# Shaping a minibinder for a Miltoncostaea thioesterase

The target is an acyl-CoA thioesterase from Miltoncostaea, a type of enzyme that hydrolyses acyl-CoA thioesters. The site spans the edge of a beta sheet, a neighbouring helix and the loops around them.

Target sequence: MTRREVTADAGPTDRVPPYRFSARSRVDVADTDLGEVVYYGRYPVHIDRAVLAHRRHLGIPVLGPEGHLFVVRSLEIDYLTSARFDDEVEVLVRVSGLGRTSHTLDLRMERLGPDPAHVGDARLVIVGLSAYGGRPSRMPATMRDAILAFEDLGPGAA

Starting minibinder, 63 residues: VIIFEDDDEKVFEFDESPSFYLSNAPKILDEAKDFGLGSSKVKSIVLRENRKTNTLRLRIRFR

The two are predicted to dock like this:
């Protein structure tokens, strides 16, 4: 039986607690300054790919449920070590907080390979809007339940 | 526009508060690139909506 072809670079993992999900992507030359290290402004591309994959895995519409369109309230990234052209980057993703209209994602970025490193950390606060240009809207119960089931958040989470 | 700058950080403020999608972050950071140092000097970034001023603020901190 041949191995099923999938977007196999994303899925559940227990490698780095408390994270339970990761996605991998490769650094393209377009991500780099002068073909060497990743330009700091391109890391959000890798973050976005991982966040979308995480949403797909949880069964959350990637742009947000109807009436709860996802927009970013804040993005914080702390850089520790550069990734380089053609490195494979693993982005670990978890929901770390749930609000009434918002949720917080913690992210950890690592480069893989023979010289692995902790590339950096990110935090992303997402708000759901009732429509483009609309007001913050309450997170649907189905979305909240999917997050709680996967992230296994304790009683004090949210 | 730059609203604060010293050896340790630069802060940009954009007078509009557009809906911010994660896929648009590279474009927003590119707008600031001409005013920043090279990649190896950047320690952290914070890109945040400021509801009181209806603006988007970017803070870049340097090593």
């Amino acid at each position: 039986m041949t191995r099923r072809e999938v977007t196999a670079d994303a899925g559940p993992t227990d490698r780095v607690p408390p994270y339970r999900f990761s996605a991998r992507s490769r650094v393209d030359v377009a991500d780099t300054d002068l073909g060497e290290v990743v330009y700091y402004g391109r890391y959000p591309v890798h973050i976005d790919r991982a966040v979308l994959a995480h949403r797909r895995h949880l069964g959350i519409p990637v742009l947000g449920p109807e009436g709860h369109l996802f927009v970013v309230r804040s993005l914080e990234i702390d850089y520790l070590t550069s990734a380089r052209f053609d490195d494979e980057v693993e982005v670990l993703v978890r929901v770390s907080g749930l609000g009434r209209t918002s949720h917080t994602l913690d992210l950890r970025m690592e480069r893989l390979g023979p010289d692995p490193a902790h590339v950096g950390d990110a935090r992303l606060v997402i708000v759901g809007l009732s429509a483009y240009g609309g007001r913050p809207s309450r997170m649907p119960a189905t979305m909240r339940d999917a997050i709680l089931a996967f992230e296994d958040l304790g009683p004090g989470a949210a | 526009v730059i609203i604060f700058e010293d050896d340790d950080e630069k802060v940009f403020e954009f007078d509009e508060s557009p809906s911010f999608y994660l896929s648009n972050a590279p474009k927003i950071l590119d707008e600031a690139k001409d005013f920043g140092l090279g990649s190896s000097k950047v320690k952290s970034i914070v890109l945040r909506e400021n509801r009181k001023t209806n603006t988007l603020r970017l803070r870049i901190r340097f090593r």

Nothing here was measured at the bench, and every structure and outcome is a computational prediction.

The binder lays its third strand along the target's sheet and rests its first helix against the target's helix. All mutations are in the binder, and each variant is compared with the parent sequence, meaning the best design so far.

## The strand and its flanking loops

Q: Binder Leu29 touches target Gly41 and makes a backbone hydrogen bond to target Tyr39. Binder Ser39 hydrogen-bonds to target Asp33, and binder Val42 rests against target Tyr40 and Tyr79. What does L29M+S39N+V42L do?

A: Computed binding goes down sharply. The binder cannot be placed reliably on the target, so there are no contacts to show which mutation is responsible.

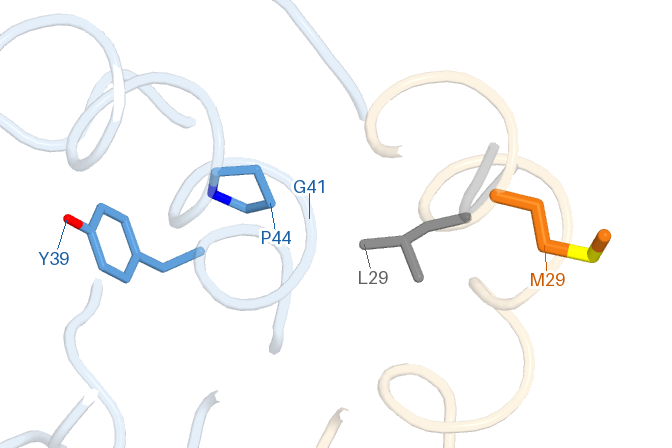
L29M beside target Tyr39, Gly41 and Pro44, with the old side chain gray, the new one orange and target residues blue. Dashes in these pictures mark polar contacts in a single prediction; the text counts only contacts that most of the models share.

Q: Binder Phe20 meets target Val72 through both packing and a backbone hydrogen bond, while binder Ser44 touches target Asp78. How does F20I+S44F fare?

A: It is a poorer predicted binder. Both new residues keep their packing partners, and binder Pro26 gains target Val45, but the backbone bond at position 20 disappears. That may loosen the loop.

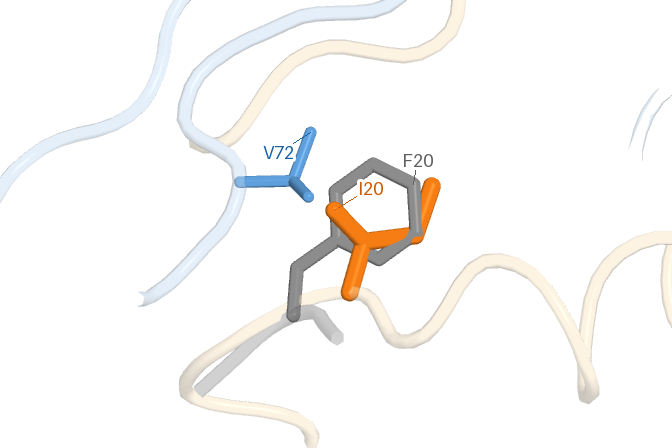
F20I next to target Val72.

Q: Binder Asp8 has no lasting target contact, Ser39 hydrogen-bonds to target Asp33, and binder Val46 lies against target Glu76. What comes of D8S+S39Q+V46L?

A: The combination is predicted to improve binding, and it becomes the parent sequence. Binder Ser8 stays off the interface, Gln39 only grazes target Tyr40, and binder Leu46 keeps target Glu76. Binder Pro26 now meets target Pro44, but the contacts offer no clear explanation for the gain.

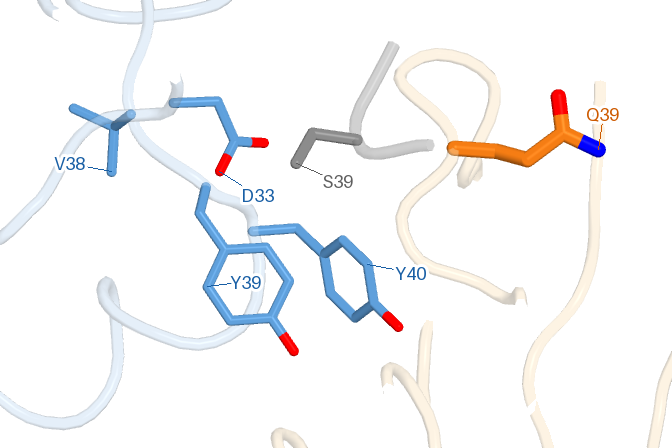
S39Q among target Asp33, Val38, Tyr39 and Tyr40.

Q: Binder Phe20 holds target Val72, and binder Leu47 pairs its backbone with target Leu75. What happens with F20R+L47V?

A: Computed binding goes down. Binder Val47 preserves the pairing, but Arg20 moves to target Tyr132, leaving binder Ser19 to bond with target Val72. A charged side chain may be a poor match for that valine.

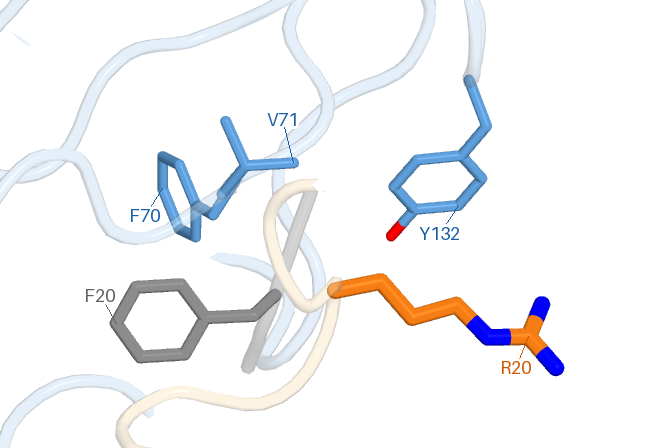
F20R near target Phe70, Val71 and Tyr132, with the old binder laid onto the new pose.

## The first helix and the loop leading into it

Q: Binder Leu22 nestles among target Ile47, Asp48 and Leu124, and binder Val42 contacts target Tyr40 and Tyr79. What is the effect of L22P+V42I?

A: The pair is expected to hurt. Binder Ile42 keeps the tyrosines, while Pro22 trades target Ile47 for Pro44. Binder Ser23 gains a hydrogen bond to target Asp48, but binder Phe20 loses its backbone bond. Proline's short, rigid ring probably reshapes this end of the helix.

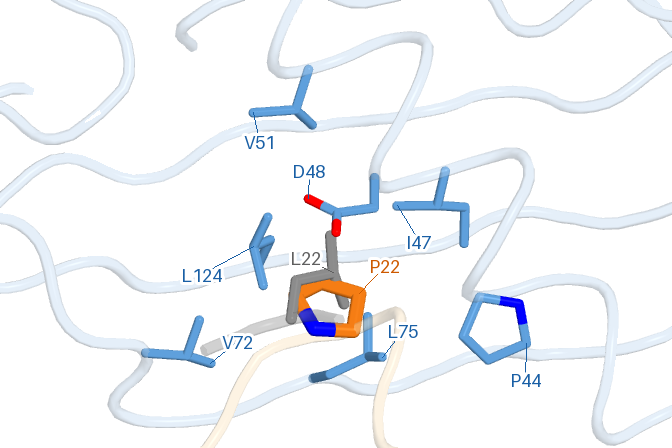
L22P with target residues including Pro44, Ile47, Asp48 and Leu124.

Q: Binder Ala25 and Pro26 sit on target Pro44. Binder Lys33 forms a salt bridge with target Asp33 and leans on target Tyr39. How does A25I+P26V+K33L compare?

A: It is predicted to diminish binding. Binder Ile25 reaches target Val72 and Leu75, binder Val26 touches target Pro44 and Val45, and binder Leu33 contacts target Tyr39 and Tyr40. The new packing apparently cannot make up for losing the salt bridge and binder Leu29's hydrogen bond.

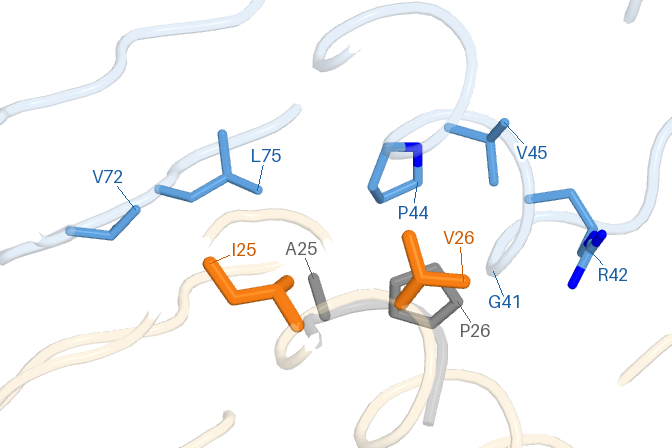
P26V and A25I with target residues including Pro44, Val45, Val72 and Leu75.

Q: Binder Phe20 and Glu49 pack against target Val72 and Arg73 respectively, each adding a backbone bond. What does F20H+E49R bring?

A: The result is a poorer predicted binder. Binder His20 finds no stable partner, and Arg49 keeps only the backbone bond. Placing a positive charge beside target Arg73 may add to the cost.

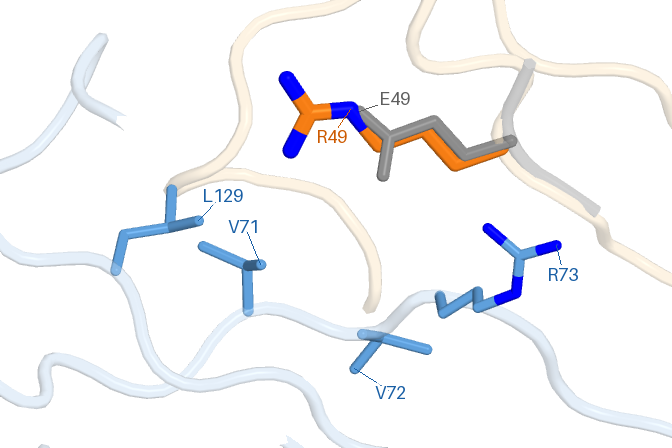
E49R near target Val71, Val72, Arg73 and Leu129.

Q: With binder Phe20 on target Val72, and binder Leu22 against target Ile47, Asp48 and Leu124, what follows from F20Y+L22F?

A: Computed binding drops steeply. Binder Phe22 touches more of the target, adding Pro44, Val72 and Leu75, yet binder Tyr20 disengages and Pro26 leaves target Pro44. The larger ring at position 22 may crowd out its neighbours.

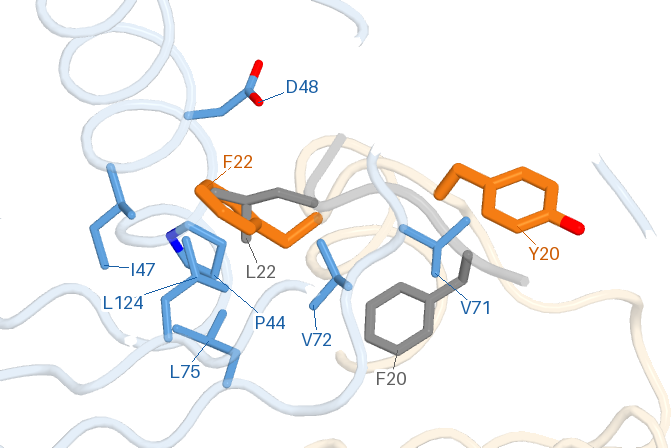
L22F and F20Y with target residues including Pro44, Ile47, Val72 and Leu75.

Q: Binder Ala25 and Pro26 both contact target Pro44. How does A25E+P26Q turn out?

A: It is a far poorer predicted binder. Neither new residue holds a steady contact, and the binder sits differently on the target. Longer, polar side chains seem ill suited to this close, nonpolar patch.

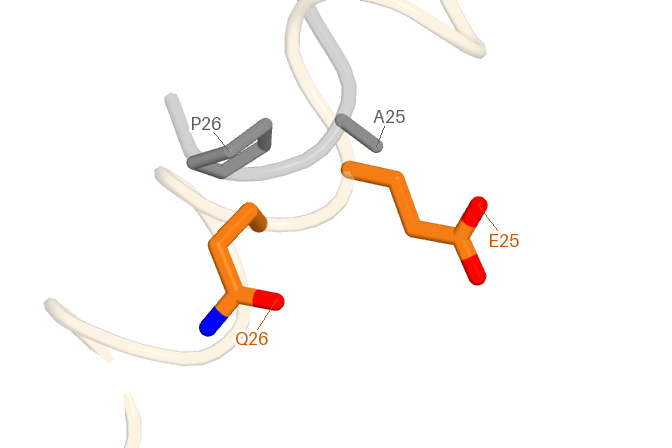
P26Q and A25E, with the old binder laid onto the new pose and no target residue close enough to draw.

## Across the helix and strand contacts

Q: Binder Tyr21 rests on target Tyr132, binder Lys33 engages target Asp33 and Tyr39, and binder Leu46 touches target Glu76. What about Y21A+K33M+L46I?

A: These mutations are predicted to impair binding. Binder Ile46 keeps its partner, but Ala21 merely brushes target Val72, and binder Met33 shifts to target Tyr40. Losing the aromatic contact, the salt bridge or binder Leu29's hydrogen bond could each contribute.

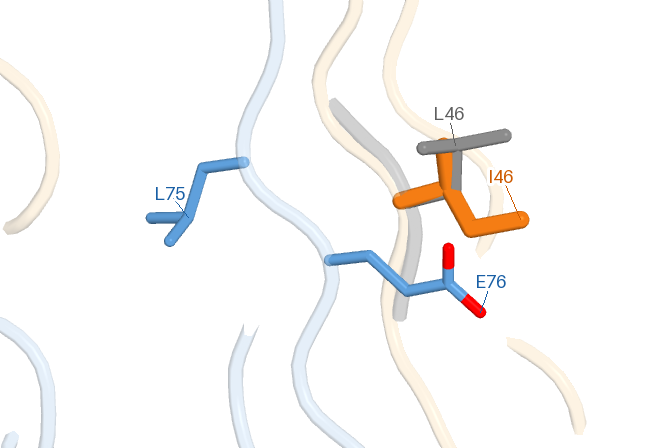
L46I beside target Leu75 and Glu76.

Q: Binder Leu37 skims target Tyr40, binder Lys43 pairs backbones with target Tyr79, and binder Leu46 contacts target Glu76. What does L37R+K43E+L46S change?

A: It is expected to hurt badly, and no dependable bound arrangement emerges. Replacing the leucines with polar residues while reversing a charge might disturb either the fold or the interface.

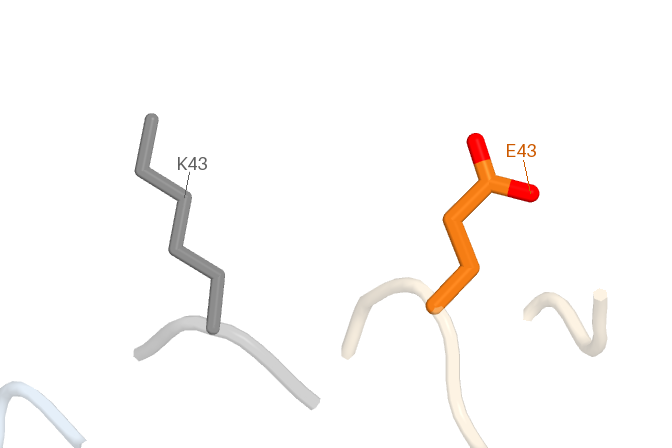
K43E, with the variant laid onto the earlier design's pose and no target residue close enough to draw.

Q: Binder Asp30 lightly touches target Tyr39. On the binder's strand, Leu46 meets target Glu76 and binder Leu47 bonds to target Leu75's backbone. How does D30L+L46I+L47V do?

A: Computed binding falls. Binder Leu30 settles against target Tyr39 and the strand contacts persist, though binder Pro26 loses target Pro44. These small shifts leave the result largely unexplained.

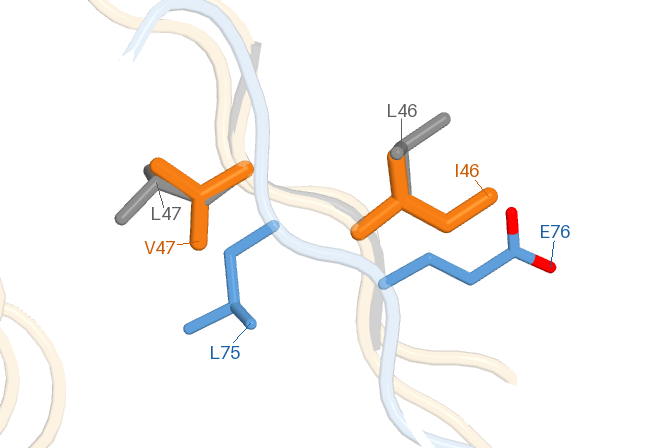
L47V and L46I opposite target Leu75 and Glu76.

Q: What happens when A25R+P26V replaces binder Ala25 and Pro26, which rest on target Pro44?

A: Binding is predicted to diminish. Binder Val26 contacts target Pro44 and Val45, while binder Arg25 stretches to target Val72, from which binder Phe20 detaches. The long arginine plausibly competes with the loop for that spot.

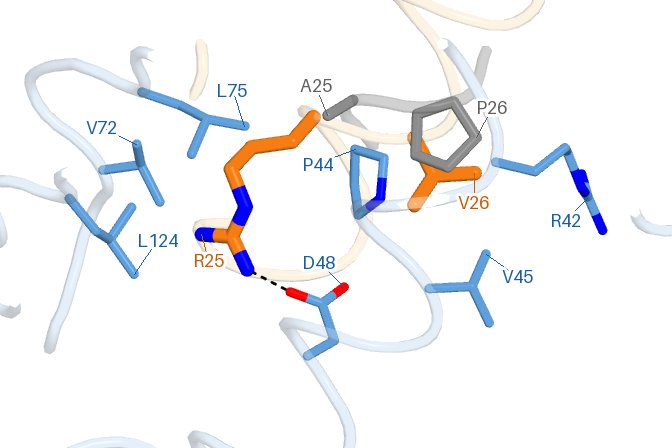
P26V and A25R with target residues including Pro44, Val45 and Val72.

Q: Binder Ile45 fits against target Tyr40, Ile77 and Tyr79, pairing backbones with that isoleucine. Binder Arg51 hydrogen-bonds to the backbone of target Gly134. What is the outcome of I45L+R51K?

A: This variant is a poorer predicted binder. Binder Leu45 keeps the pairing but packs only against target Tyr40, suggesting that side-chain shape matters here. Binder Lys51 loses the hydrogen bond and lies near target Arg73, where the like charges may repel.

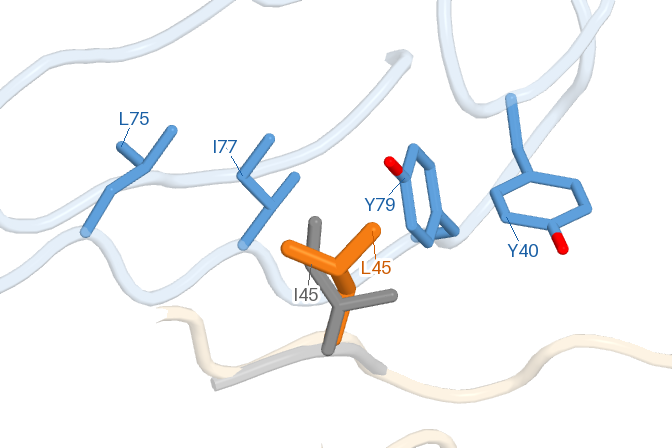
I45L among target Tyr40, Leu75, Ile77 and Tyr79.

Q: Binder Ile45 occupies the target's Tyr40, Ile77 and Tyr79 cluster, binder Leu46 touches target Glu76, and binder Ile60 just reaches target Tyr40. How does I45T+L46I+I60K fare?

A: It is predicted to impair binding severely, leaving the binder's placement uncertain. A hydroxyl and a charge near a largely nonpolar cluster are plausible causes, though neither is tested alone.

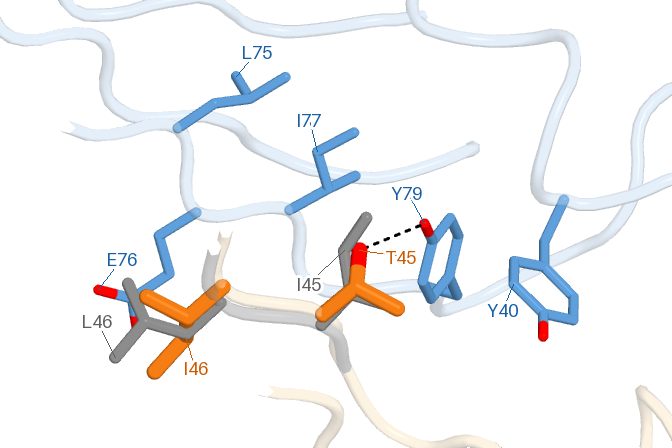
I45T and L46I with target Tyr40, Leu75, Glu76, Ile77 and Tyr79.

Q: Binder Phe20 packs and bonds with target Val72, while binder Ile45 contacts target Tyr40, Ile77 and Tyr79. What does F20L+I45V do?

A: Computed binding goes up, and this becomes the parent sequence. Both smaller residues retain the packing and backbone bonds of their predecessors, and binder Leu22 adds target Val51 and Leu75. Trimming bulk while staying hydrophobic may let the binder settle more closely, though the credit belongs to the pair.

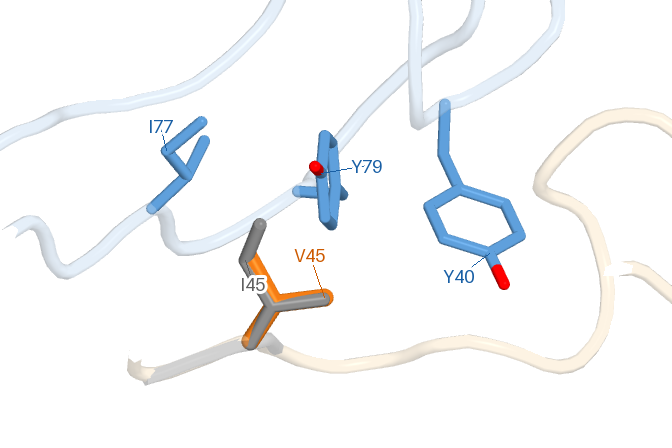
I45V against target Tyr40, Ile77 and Tyr79.

## The rim of the site

Q: Binder Lys33 bridges to target Asp33 and touches target Tyr39, while binder Arg51 engages target Gly134 and Pro136. What comes of K33L+R51H?

A: The change is expected to hurt. Binder Leu33 makes only glancing contact with target Tyr40 and Gly41, and binder His51 has no regular partner. Binder Leu29 also loses its hydrogen bond, and Val45 leaves target Tyr40. Long, positive side chains probably help secure these edges.

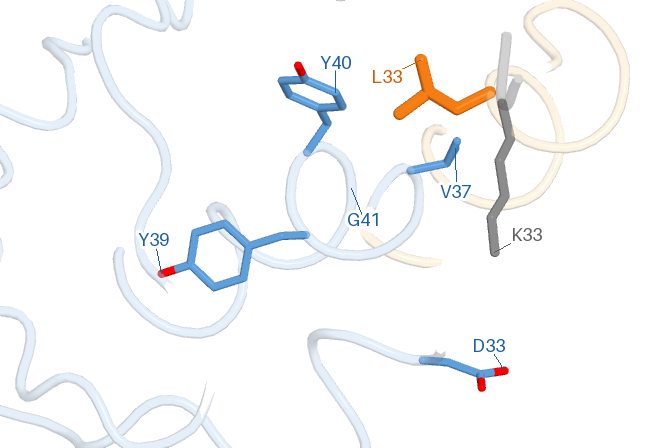
K33L near target Asp33, Val37, Tyr39, Tyr40 and Gly41.

Q: Binder Gln39 rests on target Tyr40, binder Val42 on target Tyr40 and Tyr79, and binder Leu47 both packs and pairs with target Leu75. How does Q39S+V42I+L47A compare?

A: Computed binding goes down a long way. Binder Ser39 hydrogen-bonds to the backbone of target Val38 and Tyr40, and binder Ile42 keeps the tyrosines. However, binder Ala47 retains only its backbone bond and Lys33 loses its salt bridge, losses that likely outweigh the new bonds.

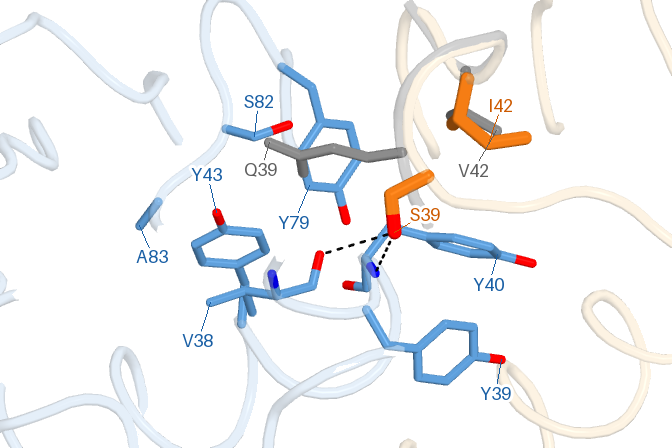
Q39S and V42I with target residues including Val38, Tyr40 and Tyr79.

## The whole interface

The best design overall carries D8S+S39Q+V46L and F20L+I45V. It is a better predicted binder than the start, with a confidently modelled interface.

Final sequence: VIIFEDDSEKVFEFDESPSLYLSNAPKILDEAKDFGLGQSKVKSVLLRENRKTNTLRLRIRFR

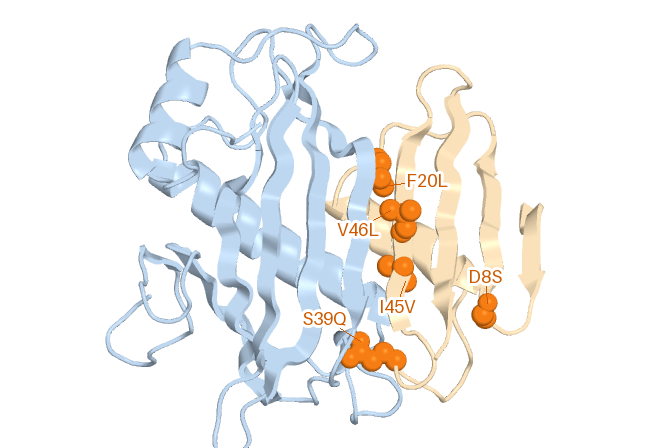
The final complex, with the target pale blue, the binder pale orange and side chains that differ from the start as orange spheres.

Because every variant combines mutations, preferences at single positions are inferences. The predictions favor a binder strand whose residues 43, 45, 47 and 49 pair backbones with target Tyr79, Ile77, Leu75 and Arg73. Along it, they favor a nonpolar, beta-branched valine or isoleucine at 45, and leucine at 46 and 47.

In the binder's loop and helix, they favor leucine or phenylalanine at 20 with its backbone bond to target Val72 intact, tyrosine at 21, leucine at 22, and compact Ala25 and Pro26 against target Pro44. At the rim, they favor binder Lys33 for target Asp33 and binder Arg51 for the backbone of target Gly134.

The same predictions argue against bulky or polar residues facing target Pro44, polar ones at binder positions 20 and 45, a shortened side chain at 47, an uncharged one at 33, and added positive charge beside target Arg73. Designs that gain packing at the expense of the backbone bonds or the salt bridge to target Asp33 are consistently poorer predicted binders.